Engineer: The target is an NADPH-dependent FMN reductase-like domain-containing protein from Pseudomonadota: MVQSTSAARLLIAWHSRTGASQAMAQAAADGAGDALLLRADAVTGDALLGAAGYLFVCPENLATMSGLMKEMFDRTYYDVLGTIEGRPYATIIAAGSDGEGAQRQIDRIAAGWRLRRVAEPVIINFAAQTPEAIAAPKQVPDKVLKECKELGQALAEGLRLGII

The starting binder is a nanobody: EVQLVESGGRLVRTGGSLRLSCAASGSTSSISLDGWFRQAPGKEREVVALIPSGGRFVWHADFVKGRFTISRDNAKNTVYLQMNSLKPEDTAVYYCAAYDYLEEILYWGQGTQVTVSS

Predicted structure:
Amino acid sequence: MVQSTSAARLLIAWHSRTGASQAMAQAAADGAGDALLLRADAVTGDALLGAAGYLFVCPENLATMSGLMKEMFDRTYYDVLGTIEGRPYATIIAAGSDGEGAQRQIDRIAAGWRLRRVAEPVIINFAAQTPEAIAAPKQVPDKVLKECKELGQALAEGLRLGII
Amino acid sequence: EVQLVESGGRLVRTGGSLRLSCAASGSTSSISLDGWFRQAPGKEREVVALIPSGGRFVWHADFVKGRFTISRDNAKNTVYLQMNSLKPEDTAVYYCAAYDYLEEILYWGQGTQVTVSS
């Protein structure tokens, strides 16, 4: 049964250093129900081709997306270029401040793939401004996890219904 | 069962503004996603904006970028579409929709006509 409906499946591609992005990606997957949840280093061109839409979840590190997330894009970009146009995407960014660098970077890559953003950027500010705060494990508030779950559910529902 | 009633569609001039309302009644506790769609004559129905029940992550189609805003008032069981800077290409019948995730039913309103003249 699962394989027969996989054409409408959400791919949640994530990377996390301190646990925040991992927790948010997992909450979105729980909401989606049948999403494919892959750490960025496990994402392949075939996984991208096989999904109907994408949720990219990572931290902002040093004013950009995390290196492992960028590596995923570098490794797969040309494998799927021209084959996934028009597919929906959204993002969740864990940031110590504004997170806009990571968001702009991901959006520029997605524009190159001709993907279509279908949710306002989600940037969660953990206010981590010192080296020890940046390195520390992060706790994601339950309210934020509930919102990530709702986003995952809405994306999965939208894909299954064909309305996004 | 959920009933949706749109209102607010009318004739407006280019550059004008209009607010559509979608009142929901019936058994709405399982609604997870609301939206506005539109259908111009001879065209397929297309999504304009979506709002999950929590209201946090609204989204809008690229063709309405910065001009339309979806919102909700949970106390009134009503979803709104604020439409600004209207253009003739916005002329369409506008439908609201609500998805019940337990029944797995997508409910539709009957539609409200928006006509934008030069």

Where do they meet?

Analyst: The site spans a target helix from Glu147 to Leu161 and loops around Val118 and Ile163. Binder CDR2 supplies most contacts, joined by Ser32 in CDR1, framework Phe37 and Tyr99 in CDR3. Numbering is sequential along each chain. All structures and outcomes here are computed predictions, not measurements.

Engineer: I'm curious whether changing binder aspartate 34 to serine and arginine 56 to valine leaves the target bound more firmly in the predictions.

Analyst: Yes, far more firmly as modelled, and this candidate becomes the running best. In CDR2, Val56 still rests against target Glu147 but gives up arginine's salt bridge. Position 34 in CDR1 has no lasting target contact either way. The contacts don't explain the gain, and neither substitution can take sole credit.

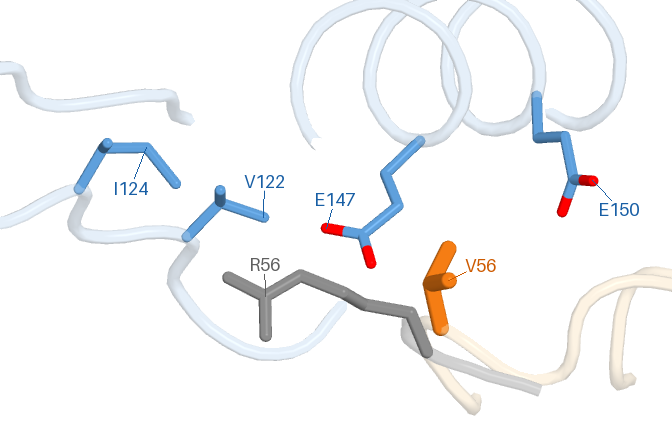
Arginine 56 to valine near target Glu147 and Glu150, with the old side chain gray, the new one orange and target residues blue. Throughout, dashed lines are the polar contacts of just the one model drawn; only those that persist from model to model count as bonds in the text.

Engineer: How do tryptophan 59 to tyrosine and tyrosine 99 to asparagine alter the interaction?

Analyst: The predicted interaction is greatly diminished. Binder Trp59 lies against target Val118 and hydrogen bonds to the Arg117 backbone, while Tyr99 covers target Glu157 and Leu161. With both made smaller, no reliable pose emerges, perhaps because too much aromatic surface is lost.

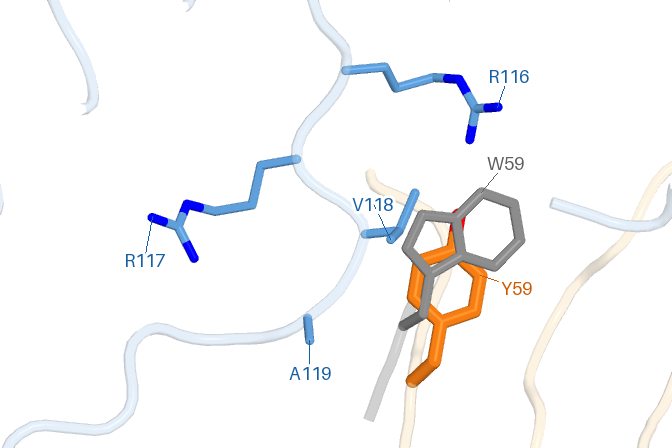
Tryptophan 59 to tyrosine beside target Arg116 through Ala119.

Engineer: Do proline 52 to tyrosine and valine 58 to arginine strengthen predicted binding?

Analyst: No, it is predicted to weaken. In CDR2, Pro52 only grazes target Ala154, whereas tyrosine meets target Glu150, Gln153 and Ala154, hydrogen bonding to the alanine's backbone. Val58 brushes target Val118, Ala119 and Glu120; arginine brushes only Glu120. The added contacts at 52 don't make the pair better.

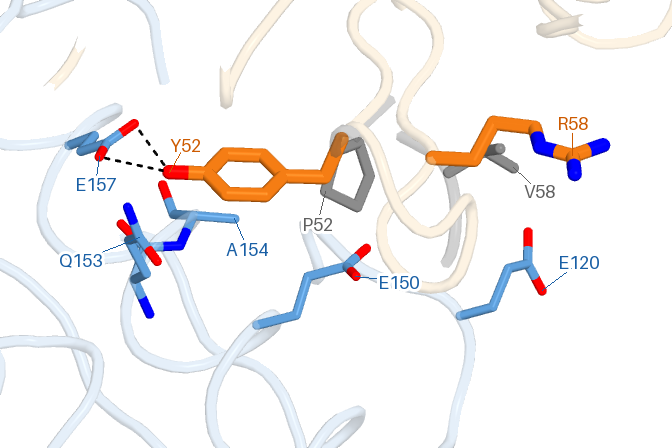
Proline 52 to tyrosine and valine 58 to arginine, with target Glu120, Glu150 and Ala154.

Engineer: Tell me whether glycine 55 to serine affects binding.

Analyst: It seems to: predicted binding weakens sharply. Gly55 lightly touches target Glu150; serine loses that contact, and binder Gly54 loses its backbone hydrogen bond to the same glutamate. This CDR2 turn may need a shape that glycine adopts more easily.

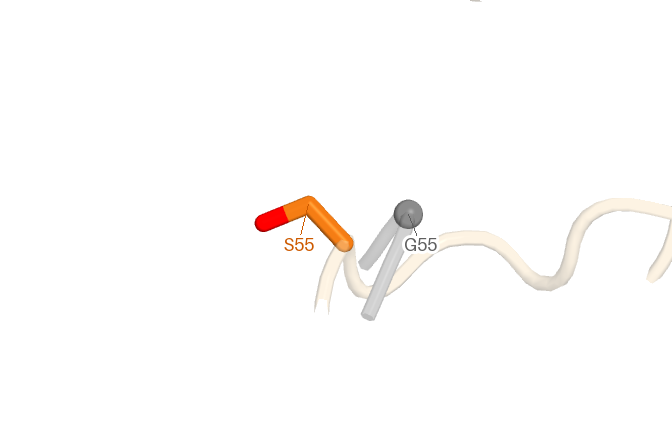
Glycine 55 to serine, with no target residue close enough to draw.

Engineer: If serine 32 became asparagine, would binding suffer?

Analyst: Yes, it is expected to suffer badly. Ser32 hydrogen bonds to target Glu157, and with asparagine the binder cannot be placed confidently. An amide can also donate hydrogen bonds, so length or geometry may be the problem.

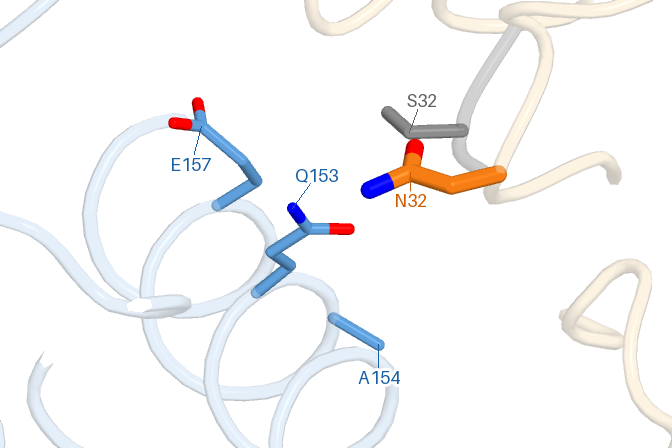
Serine 32 to asparagine near target Gln153, Ala154 and Glu157.

Engineer: What verdict would you give phenylalanine 57 to leucine with valine 58 to serine?

Analyst: Unfavourable; computed binding drops steeply. Phe57 in CDR2 nestles against target Ala119, Leu151 and Ala154, while leucine keeps only Leu151. Ser58 retains just a faint touch on target Glu120, although binder Trp59 gains target Ala119. Thinner coverage of this nonpolar patch may contribute.

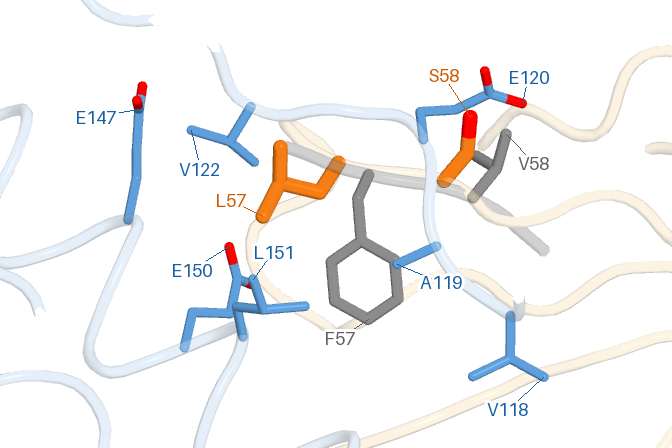
Phenylalanine 57 to leucine and valine 58 to serine, with target Ala119, Glu120 and Leu151.

Engineer: Is the target predicted to be held more firmly with glycine 54 to lysine and tyrosine 107 to methionine?

Analyst: No, far less firmly in the prediction, and the pose is uncertain. The Gly54 backbone hydrogen bonds to target Glu150, while Tyr107 in CDR3 has no regular partner. A disturbed CDR2 turn is plausible, but the two effects aren't separated.

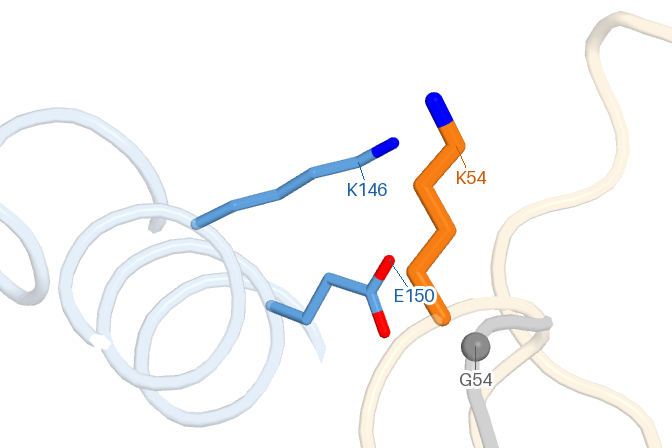
Glycine 54 to lysine, overlaid on the earlier pose, near target Lys146 and Glu150.

Engineer: State how phenylalanine 57 to tryptophan and leucine 106 to isoleucine alter the interaction.

Analyst: The modelled interaction is diminished. Trp57 keeps target Leu151 but loses Ala119 and Ala154, suggesting the larger ring fits poorly. In CDR3, Ile106 reaches target Leu161, where leucine has no consistent contact, and binder Pro52 gains target Glu150, yet these additions don't compensate.

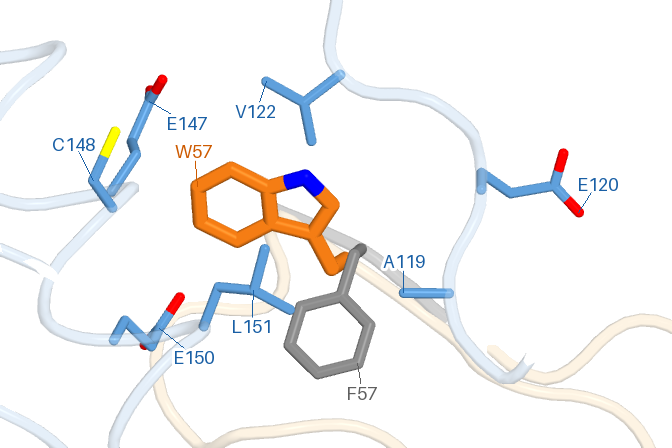
Phenylalanine 57 to tryptophan among target Ala119, Val122 and Leu151.

Engineer: Do phenylalanine 57 to valine and tyrosine 107 to leucine strengthen modelled binding?

Analyst: No, modelled binding gets weaker. Valine merely skims target Val122 and Leu151, probably being too short to cover phenylalanine's patch. Position 107 makes no persistent contact before or after, though it could matter indirectly.

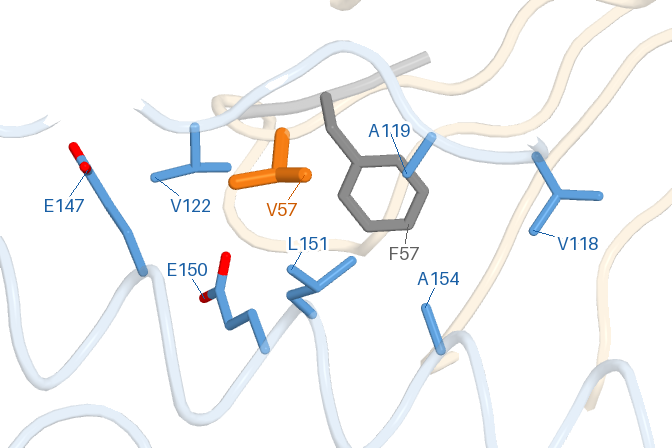
Phenylalanine 57 to valine near target Val122, Leu151 and Ala154.

Engineer: Does leucine 50 to valine affect binding?

Analyst: It seems to: predicted binding weakens. Both side chains at this CDR2 position meet target Ile163, and binder Leu33 gains contact with target Glu157. The contacts offer no clear explanation, though shorter valine may fit less snugly.

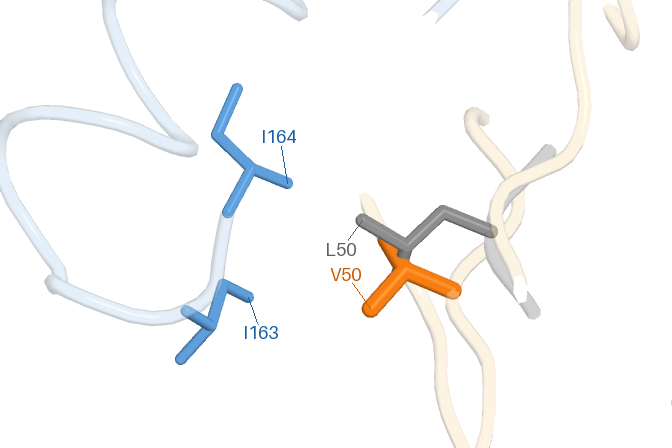
Leucine 50 to valine beside target Ile163 and Ile164.

Engineer: Would binding suffer with valine 58 to tryptophan and leucine 106 to threonine?

Analyst: Yes, predicted binding would suffer greatly. Trp58 loses valine's light contacts, and position 106 remains without a steady partner. The binder shifts, separating its Phe37 from target Ile163 and its Tyr99 from target Glu157, so the losses extend beyond the substituted positions.

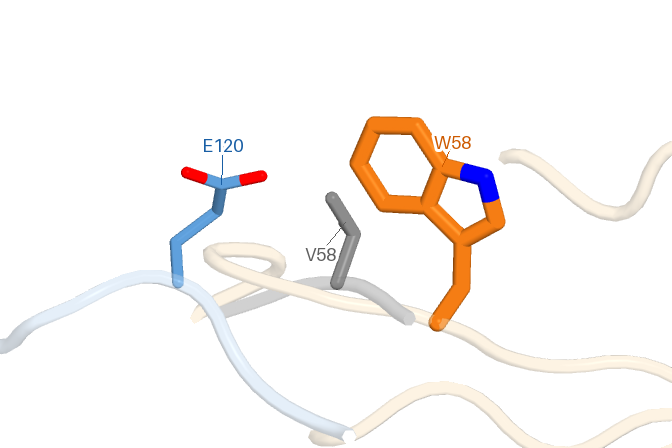
Valine 58 to tryptophan near target Glu120.

Engineer: What is your verdict on leucine 33 to isoleucine with phenylalanine 57 to tyrosine?

Analyst: Unfavourable; computed binding falls a long way, with no dependable pose. Leu33 in CDR1 grazes target Ala154, Glu157, Gly158 and Ile163. Isoleucine branches nearer the backbone, while tyrosine adds a hydroxyl to a ring with nonpolar partners. Either could interfere.

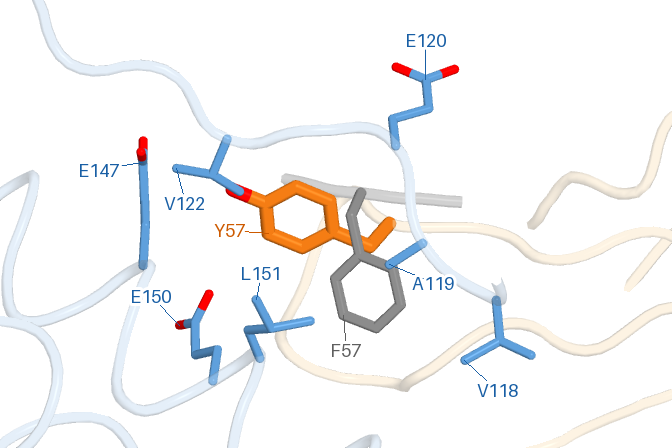
Phenylalanine 57 to tyrosine near target Ala119, Val122 and Leu151.

Engineer: I'm curious whether phenylalanine 57 to arginine gives a firmer predicted hold than the running best.

Analyst: No, a far looser one is predicted. Arginine leaves phenylalanine's partners for target Val122 and a salt bridge with Glu147, and binder Gly54 loses its hydrogen bond to target Glu150. The charge pair apparently cannot repay those losses.

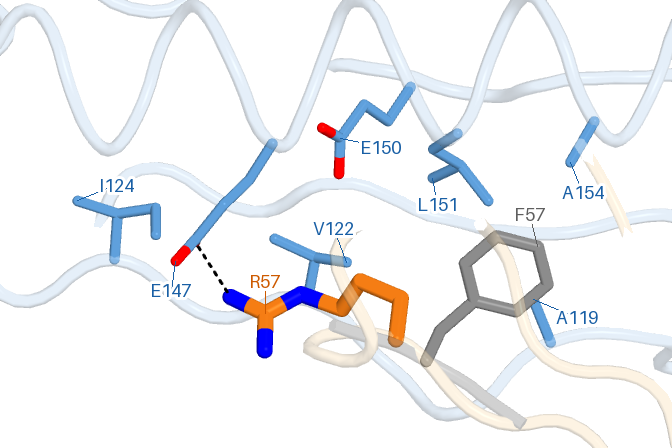
Phenylalanine 57 to arginine with target Val122, Glu147 and Leu151.

Engineer: How does tyrosine 99 to methionine alter the interaction?

Analyst: The computed interaction is greatly diminished, and the binder's placement becomes doubtful. Tyr99 lies against target Glu157 and Leu161. Methionine is hydrophobic but narrow and flexible, so a broad, rigid ring may be what suits this spot.

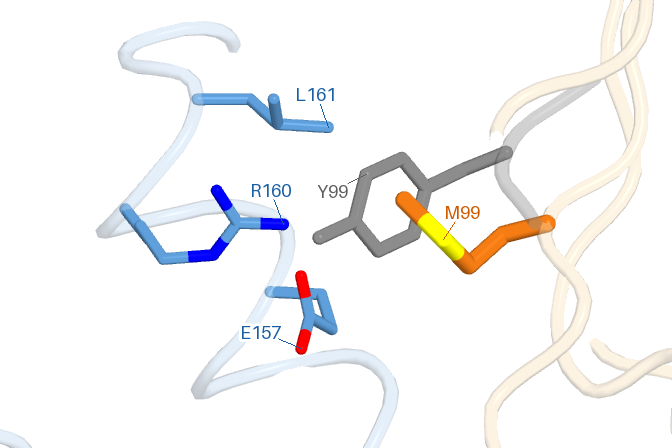
Tyrosine 99 to methionine beside target Glu157, Arg160 and Leu161.

Engineer: Does leucine 33 to isoleucine alone strengthen predicted binding?

Analyst: No, predicted binding gets much weaker, without a trustworthy pose. Leucine's target contacts are slight, so its shape may instead support CDR1. This substitution could account for the earlier paired result, leaving tyrosine's effect at 57 unresolved.

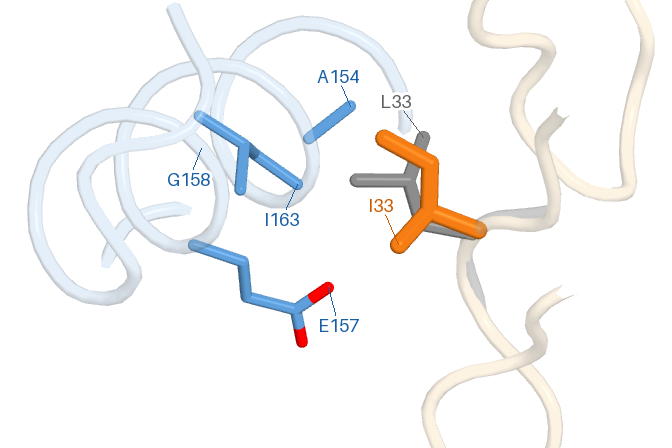
Leucine 33 to isoleucine near target Ala154, Glu157, Gly158 and Ile163.

Engineer: Tell me whether proline 52 to serine affects binding.

Analyst: It seems to: predicted binding improves greatly, making this the running best. Where proline just brushes target Ala154, serine sits against target Glu150 and hydrogen bonds to it. The backbones of binder Gly55 and Val56 now bond to that glutamate too, and binder Ser32 gains target Gln153. Replacing proline's ring with a small donor probably lets the turn settle around the carboxylate.

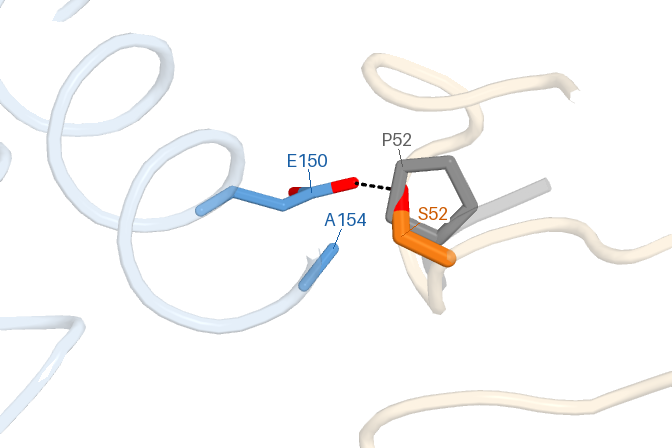
Proline 52 to serine with target Glu150 and Ala154.

Engineer: With leucine 50 to tryptophan and valine 56 to arginine, would binding suffer?

Analyst: Yes, modelled binding would suffer heavily. Trp50 keeps target Ile163 and adds Ala154 and Ile164. Arg56 restores the salt bridge to target Glu147 and keeps the backbone bond to Glu150, but loses valine's packing there. Binder Phe57 trades target Val118, Ala119 and Ala154 for Val122, Glu147 and Glu150. That displacement may be the cost, and either substitution could cause it.

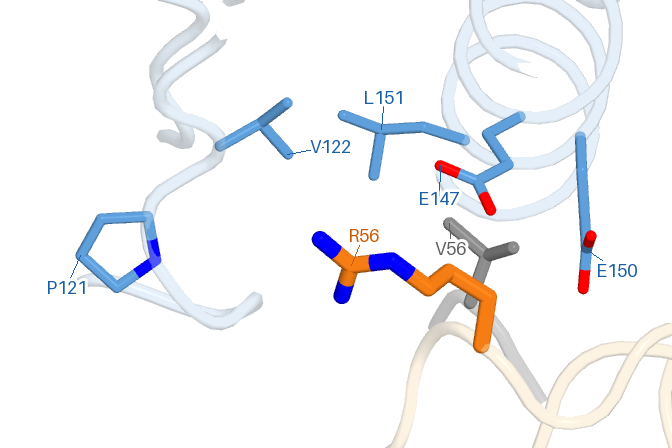
Valine 56 to arginine near target Glu147, Glu150 and Leu151.

Engineer: Which candidate is best overall?

Analyst: The one carrying aspartate 34 to serine, proline 52 to serine and arginine 56 to valine. Its interface is confidently modelled, and it is predicted to bind far better than the start: EVQLVESGGRLVRTGGSLRLSCAASGSTSSISLSGWFRQAPGKEREVVALISSGGVFVWHADFVKGRFTISRDNAKNTVYLQMNSLKPEDTAVYYCAAYDYLEEILYWGQGTQVTVSS

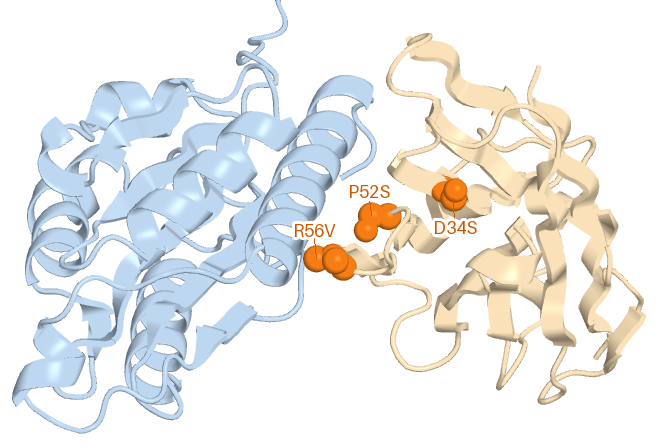
The final complex, target pale blue and binder pale orange, with side chains changed from the start as orange spheres.

Engineer: What does this target want from a binder?

Analyst: The predictions favour a CDR2 turn that surrounds target Glu150 with hydrogen bonds, from a small Ser52 and the backbones of Gly54, Gly55 and Val56. Beside it, they favour Phe57 on the nonpolar patch of target Val118, Ala119, Leu151, Ala154 and Leu155, with binder Trp59 also on Val118. Binder Phe37 and Leu50 give target Ile163 hydrophobic partners, Ser32 offers target Glu157 a short hydrogen bond donor, and aromatic Tyr99 covers target Glu157 and Leu161. Binder Ser34 and Val56 are supported as a pair.

The predictions argue against replacing the turn's glycines, moving the branch at binder position 33, shortening 50 or removing the ring at 99. They also discourage added bulk or salt bridges that come at the expense of the nonpolar packing at 57.